A phenylalanine in the C-terminal loop of Endonuclease III, a DNA repair enzyme, is the landmark of this site, with a proline just upstream. The binder is a 125-residue nanobody.

Target sequence: MSNKERSQEIIKLLEKEYPDVEGTALSYSTPLELLVATILSAQCTDEKVNEVTKVLFDKYKTAEDYAEADLEELQKIIRPTGFYRNKARFIRKSTEKLVEDFNSEVPKSIQELTQLYGVARKTANIVLSNAFDIDEGIAVDTHVMRLSKRLAFTDEEDRDKIEKDLMELFPKEEWFELTNLLIAHGRSICTARNPKCGECVVNHLCPSAFSFD

Starting nanobody: EVQLVESGGGLVEAGGSLRLSCVASGLTLSDFNQAWFRQVPGQEREFVSHINWDDGKTYYADSVKGRFTISRDNAKNAMYLQMNELKPDDTAVYYCAAAWARKNPSGKLEVLLFWGQGTQVTVSS

A model of the two together, with the target as the first chain:
């Protein structure tokens, strides 16, 4: 069985195990709301971000609203998410860029999204996949990193190199689903500590199965 | 040419014991994670037991824990499954497996995954 054939069988088994895999756990109604929520989610739980955005999204509706916001007031609202001075600056500068260069709309490409302050490739992929159903790359979080290494989809440590290996191994139409399946499996079975390999539906295809403490 | 060859299966009465052997050729088993799986026709393969290549730690499915013991003999390039207190539910084809993720000579990541042809274990009540 080739590595590509093995990888396809793994994703099929994970699809059966997680048939209702959701996208982002962040609450949003618009692409702008998702962009802002994703910036806030850095080193913060989705639950805490969702609490804050209930207040934030009632007060600020448009890119112009954020670009013209009183910085101290914005900081006060987002303070519970941590790193709020930098997050407020990123939100302000990113929405200023949206107003100036993107017709006050969230753009639909990696190249354009990564021009925004505080928007790395991971954030851009989250926005594209969840708000626009566009898959130009693969969001590589800690779950995707861990499982990609354990399943031998990659031997790289760098997020960008991991993304490249995954993009070569899986066809483009599978990238969004792959990310969500690996996250779901990483949260429930293939955890960082004491993975439940005995309950793992892909243990017979995993070269690392049962090799963890 | 890589081969994993199981032996030691057969018919045994409930409560009895069997010892399965898996002898490898064309590879060095101690470089691989080593496992036993079993399969009833029409069902997916079920994990039975594992021995870690580097530290020799073992793991068992809950259904066999306390009754089955995995072991290895690196000098004979073999792994074993001692099955005690056998139950009718243990009836299956038993497969040994060896897995290793490595870089091939061209520097690409490959997964070496080998299976034996299986040995039948039948436990009569």
């Amino acid at each position: 069985m080739s590595n590509k054939e093995r990888s396809q069988e793994i994703i099929k088994l994970l699809e059966k195990e997680y048939p209702d895999v959701e996208g982002t756990a962040l609450s949003y109604s618009t692409p702008l709301e998702l962009l802002v929520a994703t910036i806030l989610s850095a080193q913060c739980t989705d639950e805490k971000v969702n609490e804050v955005t209930k207040v934030l999204f009632d007060k600020y509706k448009t890119a112009e609203d954020y670009a013209e916001a009183d910085l101290e007031e914005l900081q006060k609202i987002i303070r519970p998410t941590g790193f709020y001075r930098n997050k407020a600056r990123f939100i302000r500068k990113s929405t200023e860029k949206l107003v100036e260069d993107f017709n006050s709309e969230v753009p639909k490409s990696i190249q354009e999204l990564t021009q925004l302050y505080g928007v790395a490739r991971k954030t851009a992929n989250i926005v594209l996949s969840n708000a626009f159903d566009i898959d130009e790359g693969i969001a590589v979080d800690t779950h995707v990193m861990r499982l990609s290494k354990r399943l031998a989809f990659t031997d790289e440590e760098d997020r960008d190199k991991i993304e490249k290996d995954l993009m070569e191994l899986f066809p483009k139409e599978e990238w969004f689903e792959l990310t969500n399946l690996l996250i779901a499996h990483g949260r429930s079975i293939c955890t960082a500590r004491n993975p439940k390999c005995g309950e793992c539906v892909v243990n017979h295809l995993c070269p690392s199965a049962f090799s963890f403490d | 040419e890589v081969q994993l060859v199981e032996s030691g299966g057969g018919l045994v009465e409930a409560g009895g014991s069997l010892r399965l052997s898996c002898v490898a050729s064309g590879l060095t088993l101690s470089d691989f994670n080593q496992a036993w799986f079993r399969q009833v026709p029409g069902q997916e393969r079920e994990f039975v037991s594992h021995i870690n290549w580097d530290d020799g730690k073992t793991y068992y499915a809950d259904s066999v824990k306390g009754r089955f013991t995995i072991s290895r003999d690196n000098a004979k390039n073999a792994m074993y499954l001692q099955m005690n207190e056998l139950k009718p539910d243990d009836t299956a084809v038993y497969y040994c497996a060896a897995a290793w993720a490595r870089k091939n000579p061209s520097g690409k990541l490959e997964v070496l995954l080998f299976w034996g042809q299986g040995t039948q274990v039948t436990v009569s009540s």

All structures and outcomes here come from comparing computed models, and none is measured. Numbering is sequential along each chain, not by an antibody scheme. Substituted residues are always the nanobody's, and the partners they touch are the target's.

## Trial 1: positions 57, 103 and 113

Lys57Arg, Lys103Ser and Leu113Pro alter, respectively, a glancing contact with the target's Asp213, a salt bridge to Asp155 and packing against Leu205. Predicted affinity is far lower than for the starting design, and the nanobody cannot be placed reliably. The lost charge or proline's constraint on the CDR3 backbone could be responsible.

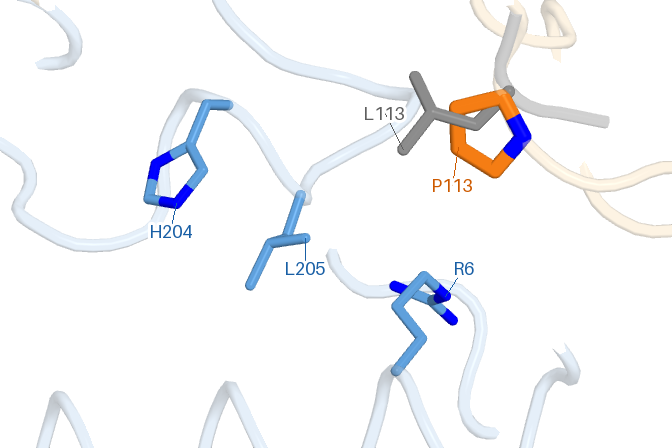
Leu113Pro overlaid on the earlier pose, with the old side chain gray, the new one orange and target Arg6, His204 and Leu205 blue. Throughout, dashed lines are the polar contacts of just the one model drawn; the discussion ignores those that don't recur across predictions.

## Trial 2: positions 59 and 103

Tyr59Arg replaces a CDR2 ring lying against the target's Phe210, while Lys103Asp reverses the charge facing Asp155. Predicted affinity drops steeply, and no dependable complex emerges. Repulsion between the aspartates is plausible, as is lost aromatic packing.

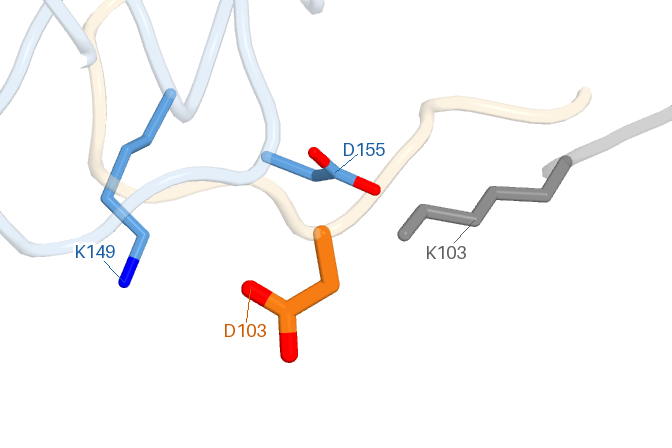
Lys103Asp on the earlier pose, near target Lys149 and Asp155.

## Trial 3: positions 109 and 113

Leu109His and Leu113Gln change two CDR3 leucines, the first resting on Ala152, Thr154 and Asp155, the second on Leu205. The result is much lower predicted affinity, with the binding mode unresolved. More polar side chains may fit these patches poorly.

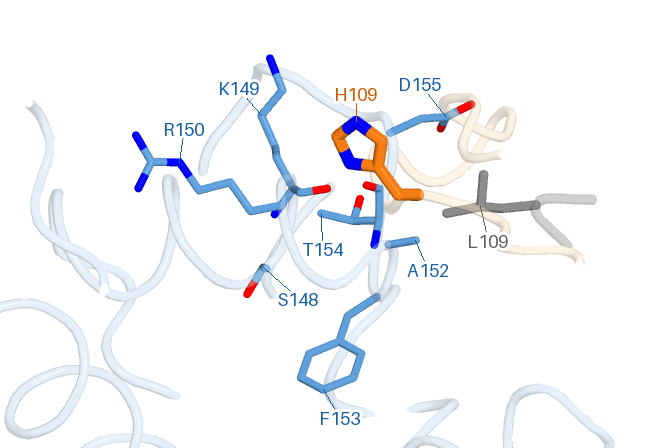
Leu109His on the earlier pose, beside target Ala152, Thr154 and Asp155.

## Trial 4: positions 33, 109 and 113

In CDR1, Asn33 hydrogen-bonds to Ser211 and the Pro207 backbone. Asn33Lys comes with Leu109Phe and Leu113Pro, at the same two packing leucines. Predicted affinity is again far lower. Without a trustworthy pose, lost hydrogen bonds, added bulk and the proline all remain suspects.

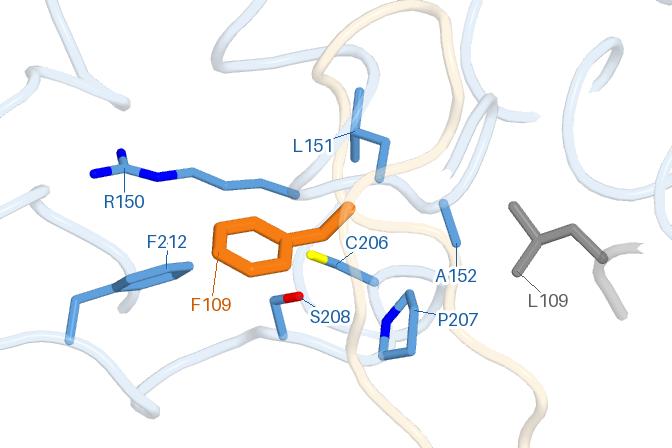
Leu109Phe on the earlier pose, with target Leu151, Ala152 and Pro207.

## Trial 5: positions 33 and 109

Asn33Asp changes the amide bonded to Pro207 and Ser211, and Leu109Gln the leucine beside Ala152. Predicted affinity falls sharply, leaving the placement uncertain. Aspartate cannot ordinarily donate a hydrogen bond to a backbone carbonyl, which may contribute.

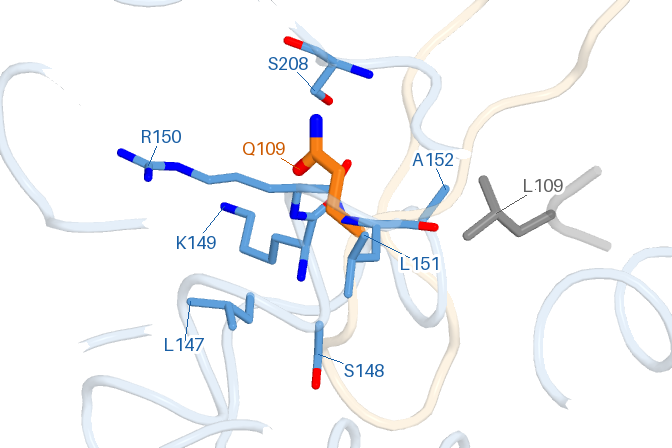
Leu109Gln on the earlier pose, near target Arg150, Leu151 and Ala152.

## Trial 6: positions 57, 59 and 101

Lys57Arg, Tyr59Phe and Ala101Gly affect residues that graze Asp213, lean on Phe210 and meet Pro207, respectively. Predicted affinity comes out far lower, with no convincing arrangement of the two chains. Contacts cannot explain this, though glycine might loosen CDR3.

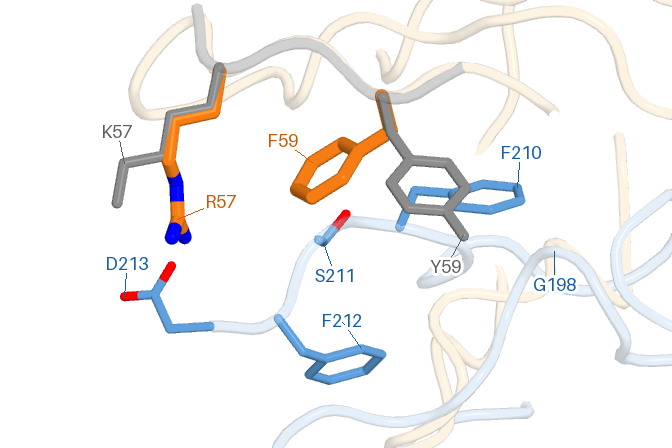
Tyr59Phe and Lys57Arg on the earlier pose, with target Phe210 and Asp213.

## Trial 7: positions 33, 59 and 103

Asn33Asp, Tyr59Asp and Lys103Ser involve the hydrogen bonds to Pro207 and Ser211, the ring against Phe210 and the bridge to Asp155. This variant has much lower predicted affinity and no settled pose. Shifting the charge toward negative probably suits a site containing Asp155 and Asp213 badly.

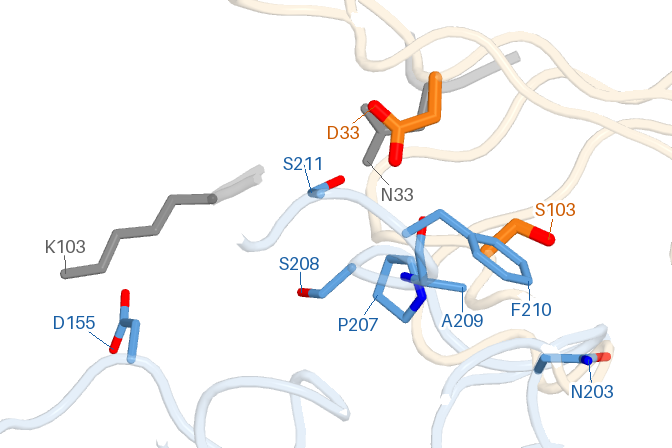
Lys103Ser and Asn33Asp on the earlier pose, with target Asp155, Pro207 and Ser211.

## Trial 8: positions 33, 99 and 113

Asn33Arg, Ala99Leu and Leu113Tyr all enlarge side chains. Beforehand, Asn33 bonds to Pro207 and Ser211, Ala99 touches Pro207, and Leu113 touches Leu205. Predicted affinity is lower, so the starting nanobody remains the best design so far.

Arg33 hydrogen-bonds to the Pro207 and Ala209 backbones, Leu99 meets Cys206 and Pro207, and Tyr113 lies against His204 and Leu205 while bonding to the His204 backbone. The Ser211 bond is gone, but otherwise these reasonable contacts do not explain the decline.

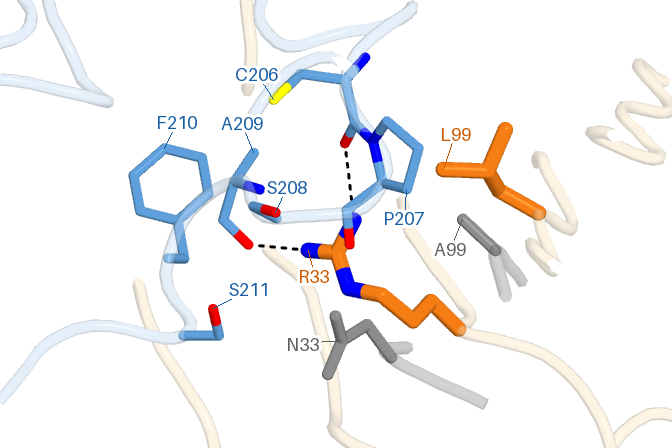
Asn33Arg and Ala99Leu beside target Cys206, Pro207 and Ala209.

## Trial 9: positions 52 and 53

Asn52Tyr and Trp53Lys are neighbours in CDR2, where Asn52 rests against Ser211 and Trp53 has no persistent partner. Predicted affinity is higher, and both substitutions are carried forward.

Tyr52 still touches Ser211, and Lys53 makes no lasting contact. The gains lie elsewhere: the nanobody's Phe47 meets target Phe212, its His50 bonds to that residue's backbone, and its Tyr59 reaches Asp213. The pair may act indirectly, by reseating the target's tail.

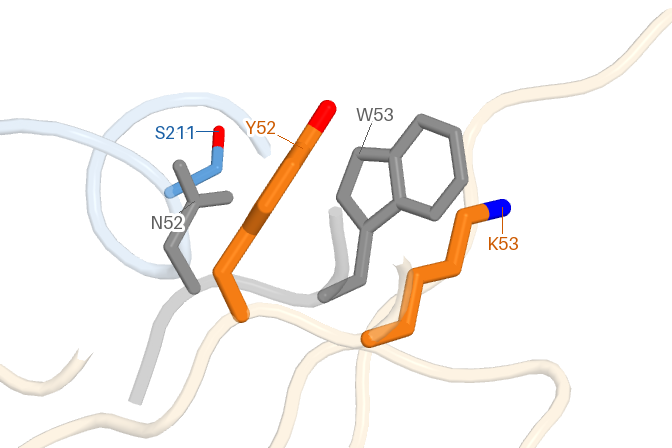
Asn52Tyr and Trp53Lys with target Ser211.

## Trial 10: positions 52, 99 and 100

Tyr52Asn restores the original residue beside Ser211, together with Ala99Ile and Trp100Thr in CDR3. In the best design so far, Ala99 touches Phe210 and Trp100 has no stable contact. Predicted affinity is higher again, and all three are kept.

Asn52 now hydrogen-bonds to Ser211, Ile99 spans Leu205, Cys206 and Pro207, and Thr100 just brushes Pro207. The target's Phe210 leaves nanobody Asn33, Ala35 and Phe37, gaining packing from Phe47 and a backbone hydrogen bond from Tyr59. Asn33 regains its bond to Pro207. Isoleucine plausibly fills a hydrophobic space that alanine cannot, although its effect is not isolated.

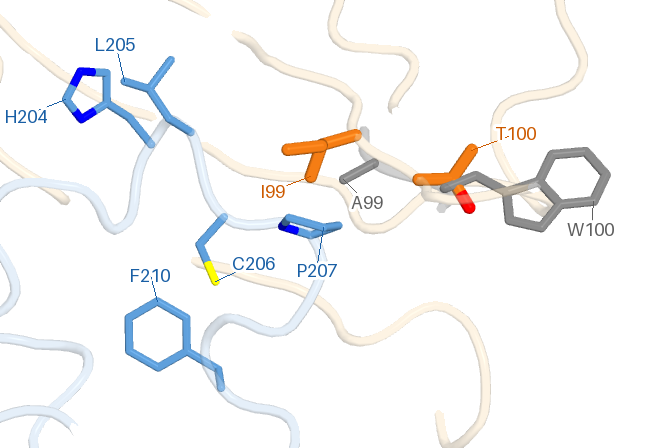
Ala99Ile and Trp100Thr with target Leu205, Cys206, Pro207 and Phe210.

## Trial 11: positions 100, 101 and 111

Thr100Phe, Ala101Val and Val111Ile add bulk around the target's Pro207, which Thr100 grazes and the other two press against, Val111 also touching Arg6. Predicted affinity is far lower.

Phe100 finds no consistent partner, Val101 adds Ala152, and Ile111 keeps only Arg6. The nanobody's Ile99 also loses Leu205, suggesting that crowding displaces CDR3.

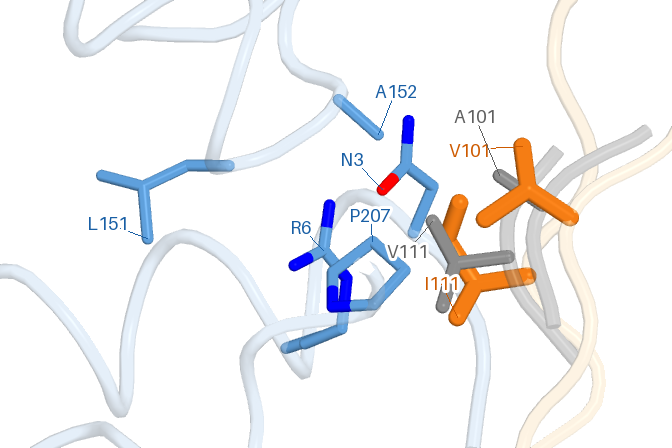
Val111Ile and Ala101Val with target Arg6, Ala152 and Pro207.

## Trial 12: positions 59, 111 and 113

Tyr59Ile replaces a residue that now both packs and hydrogen-bonds with Phe210 and Asp213. Val111Ser changes the contact with Arg6 and Pro207, and Leu113Pro a residue only skimming Met1, His204 and Leu205. Much lower predicted affinity follows, with no reliable docking. Loss of the ring, loss of valine's packing or a proline kink could each contribute.

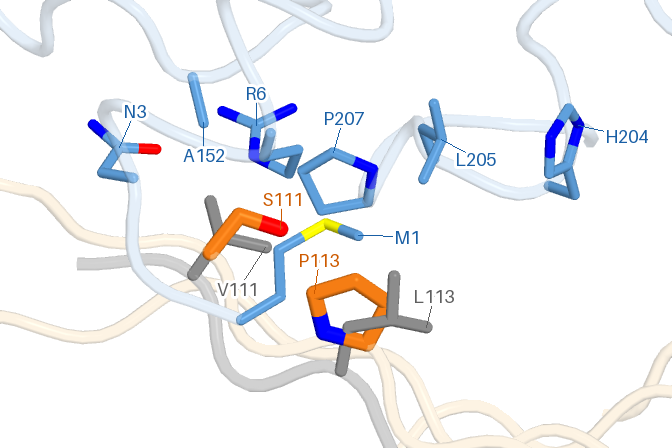
Val111Ser and Leu113Pro on the earlier pose, with target Arg6, His204, Leu205 and Pro207.

## Trial 13: positions 33 and 111

Asn33Thr shortens the side chain bonded to the Pro207 backbone, and Val111Ile extends the one against Arg6 and Pro207. Predicted affinity is far lower and the geometry uncertain. Threonine may not reach the backbone, and isoleucine, shared with trial 11, may be too large.

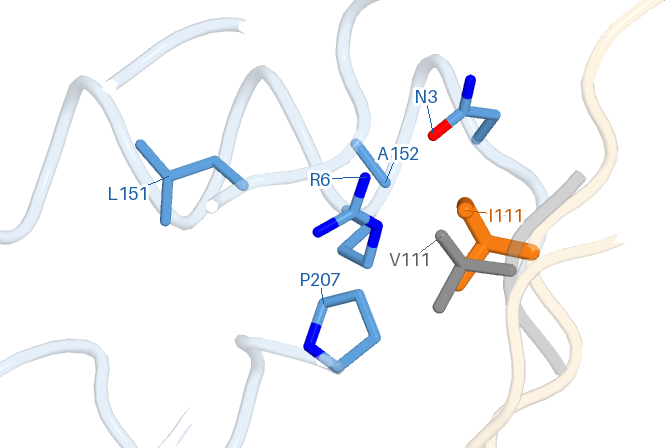
Val111Ile on the earlier pose, near target Arg6 and Pro207.

## Trial 14: positions 59, 99 and 109

Tyr59Val, Ile99Leu and Leu109Asp change the partners of three target patches: Phe210 with Asp213, Leu205 through Pro207, and Ala152 with Thr154 and Asp155. Together they lower predicted affinity greatly.

Val59 retains Phe210 packing but no hydrogen bonds, Leu99 misses Leu205, and Asp109 sits against the like-charged Asp155. Repulsion and poorer packing probably combine.

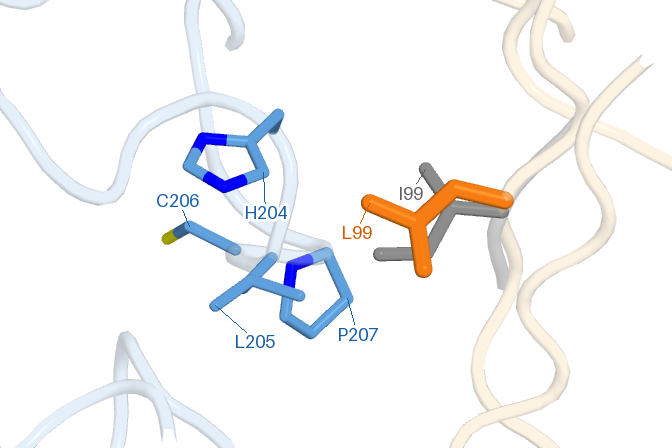
Ile99Leu with target His204, Leu205, Cys206 and Pro207.

## Trial 15: positions 31, 55 and 108

Asp31Leu and Asp55Asn change residues without regular target contacts, while Lys108Val replaces a lysine salt-bridged to Glu168. Predicted affinity is essentially unchanged, and the substitutions are not kept.

Asn55 lightly touches Asp213, and neither Leu31 nor Val108 engages the target. The Glu168 bridge seems dispensable, unless removing two aspartates offsets its loss.

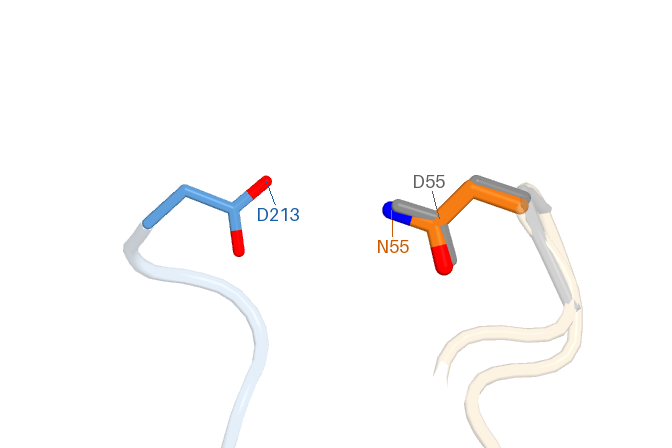
Asp55Asn beside target Asp213.

## The final design

The best design overall comes from trial 10, with far higher predicted affinity than the start and a confidently modelled interface. It carries Trp53Lys, Ala99Ile and Trp100Thr, position 52 having returned to asparagine.

Final sequence: EVQLVESGGGLVEAGGSLRLSCVASGLTLSDFNQAWFRQVPGQEREFVSHINKDDGKTYYADSVKGRFTISRDNAKNAMYLQMNELKPDDTAVYYCAAITARKNPSGKLEVLLFWGQGTQVTVSS

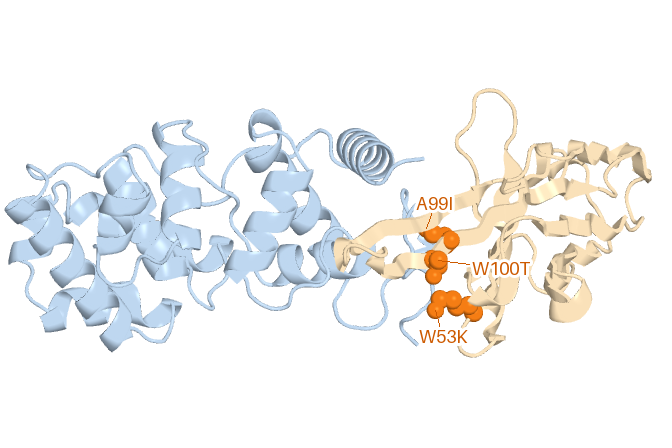
The final complex, with the target pale blue, the nanobody pale orange and side chains that differ from the start as orange spheres.

## What the target wants

The predictions favor a close fit along the target's C-terminal loop, though every trial combines substitutions, so individual preferences are inferences. In the nanobody, they favor isoleucine at 99 across target Leu205 to Pro207, with compact Ala101 and Val111 around that proline. Aromatic Phe47, His50 and Tyr59 surround the target's Phe210, and framework Phe37 and Trp115 cover its His204. Neutral amides at 33 and 52 supply hydrogen bonds to Pro207 and Ser211. At the target's Asp155 patch, the preference is for a positive Lys103 and a hydrophobic Leu109.

The predictions disfavor combinations that put acid beside Asp155, proline at nanobody position 113 or extra bulk at 101 and 111, as well as those that replace its Asn33 or Tyr59.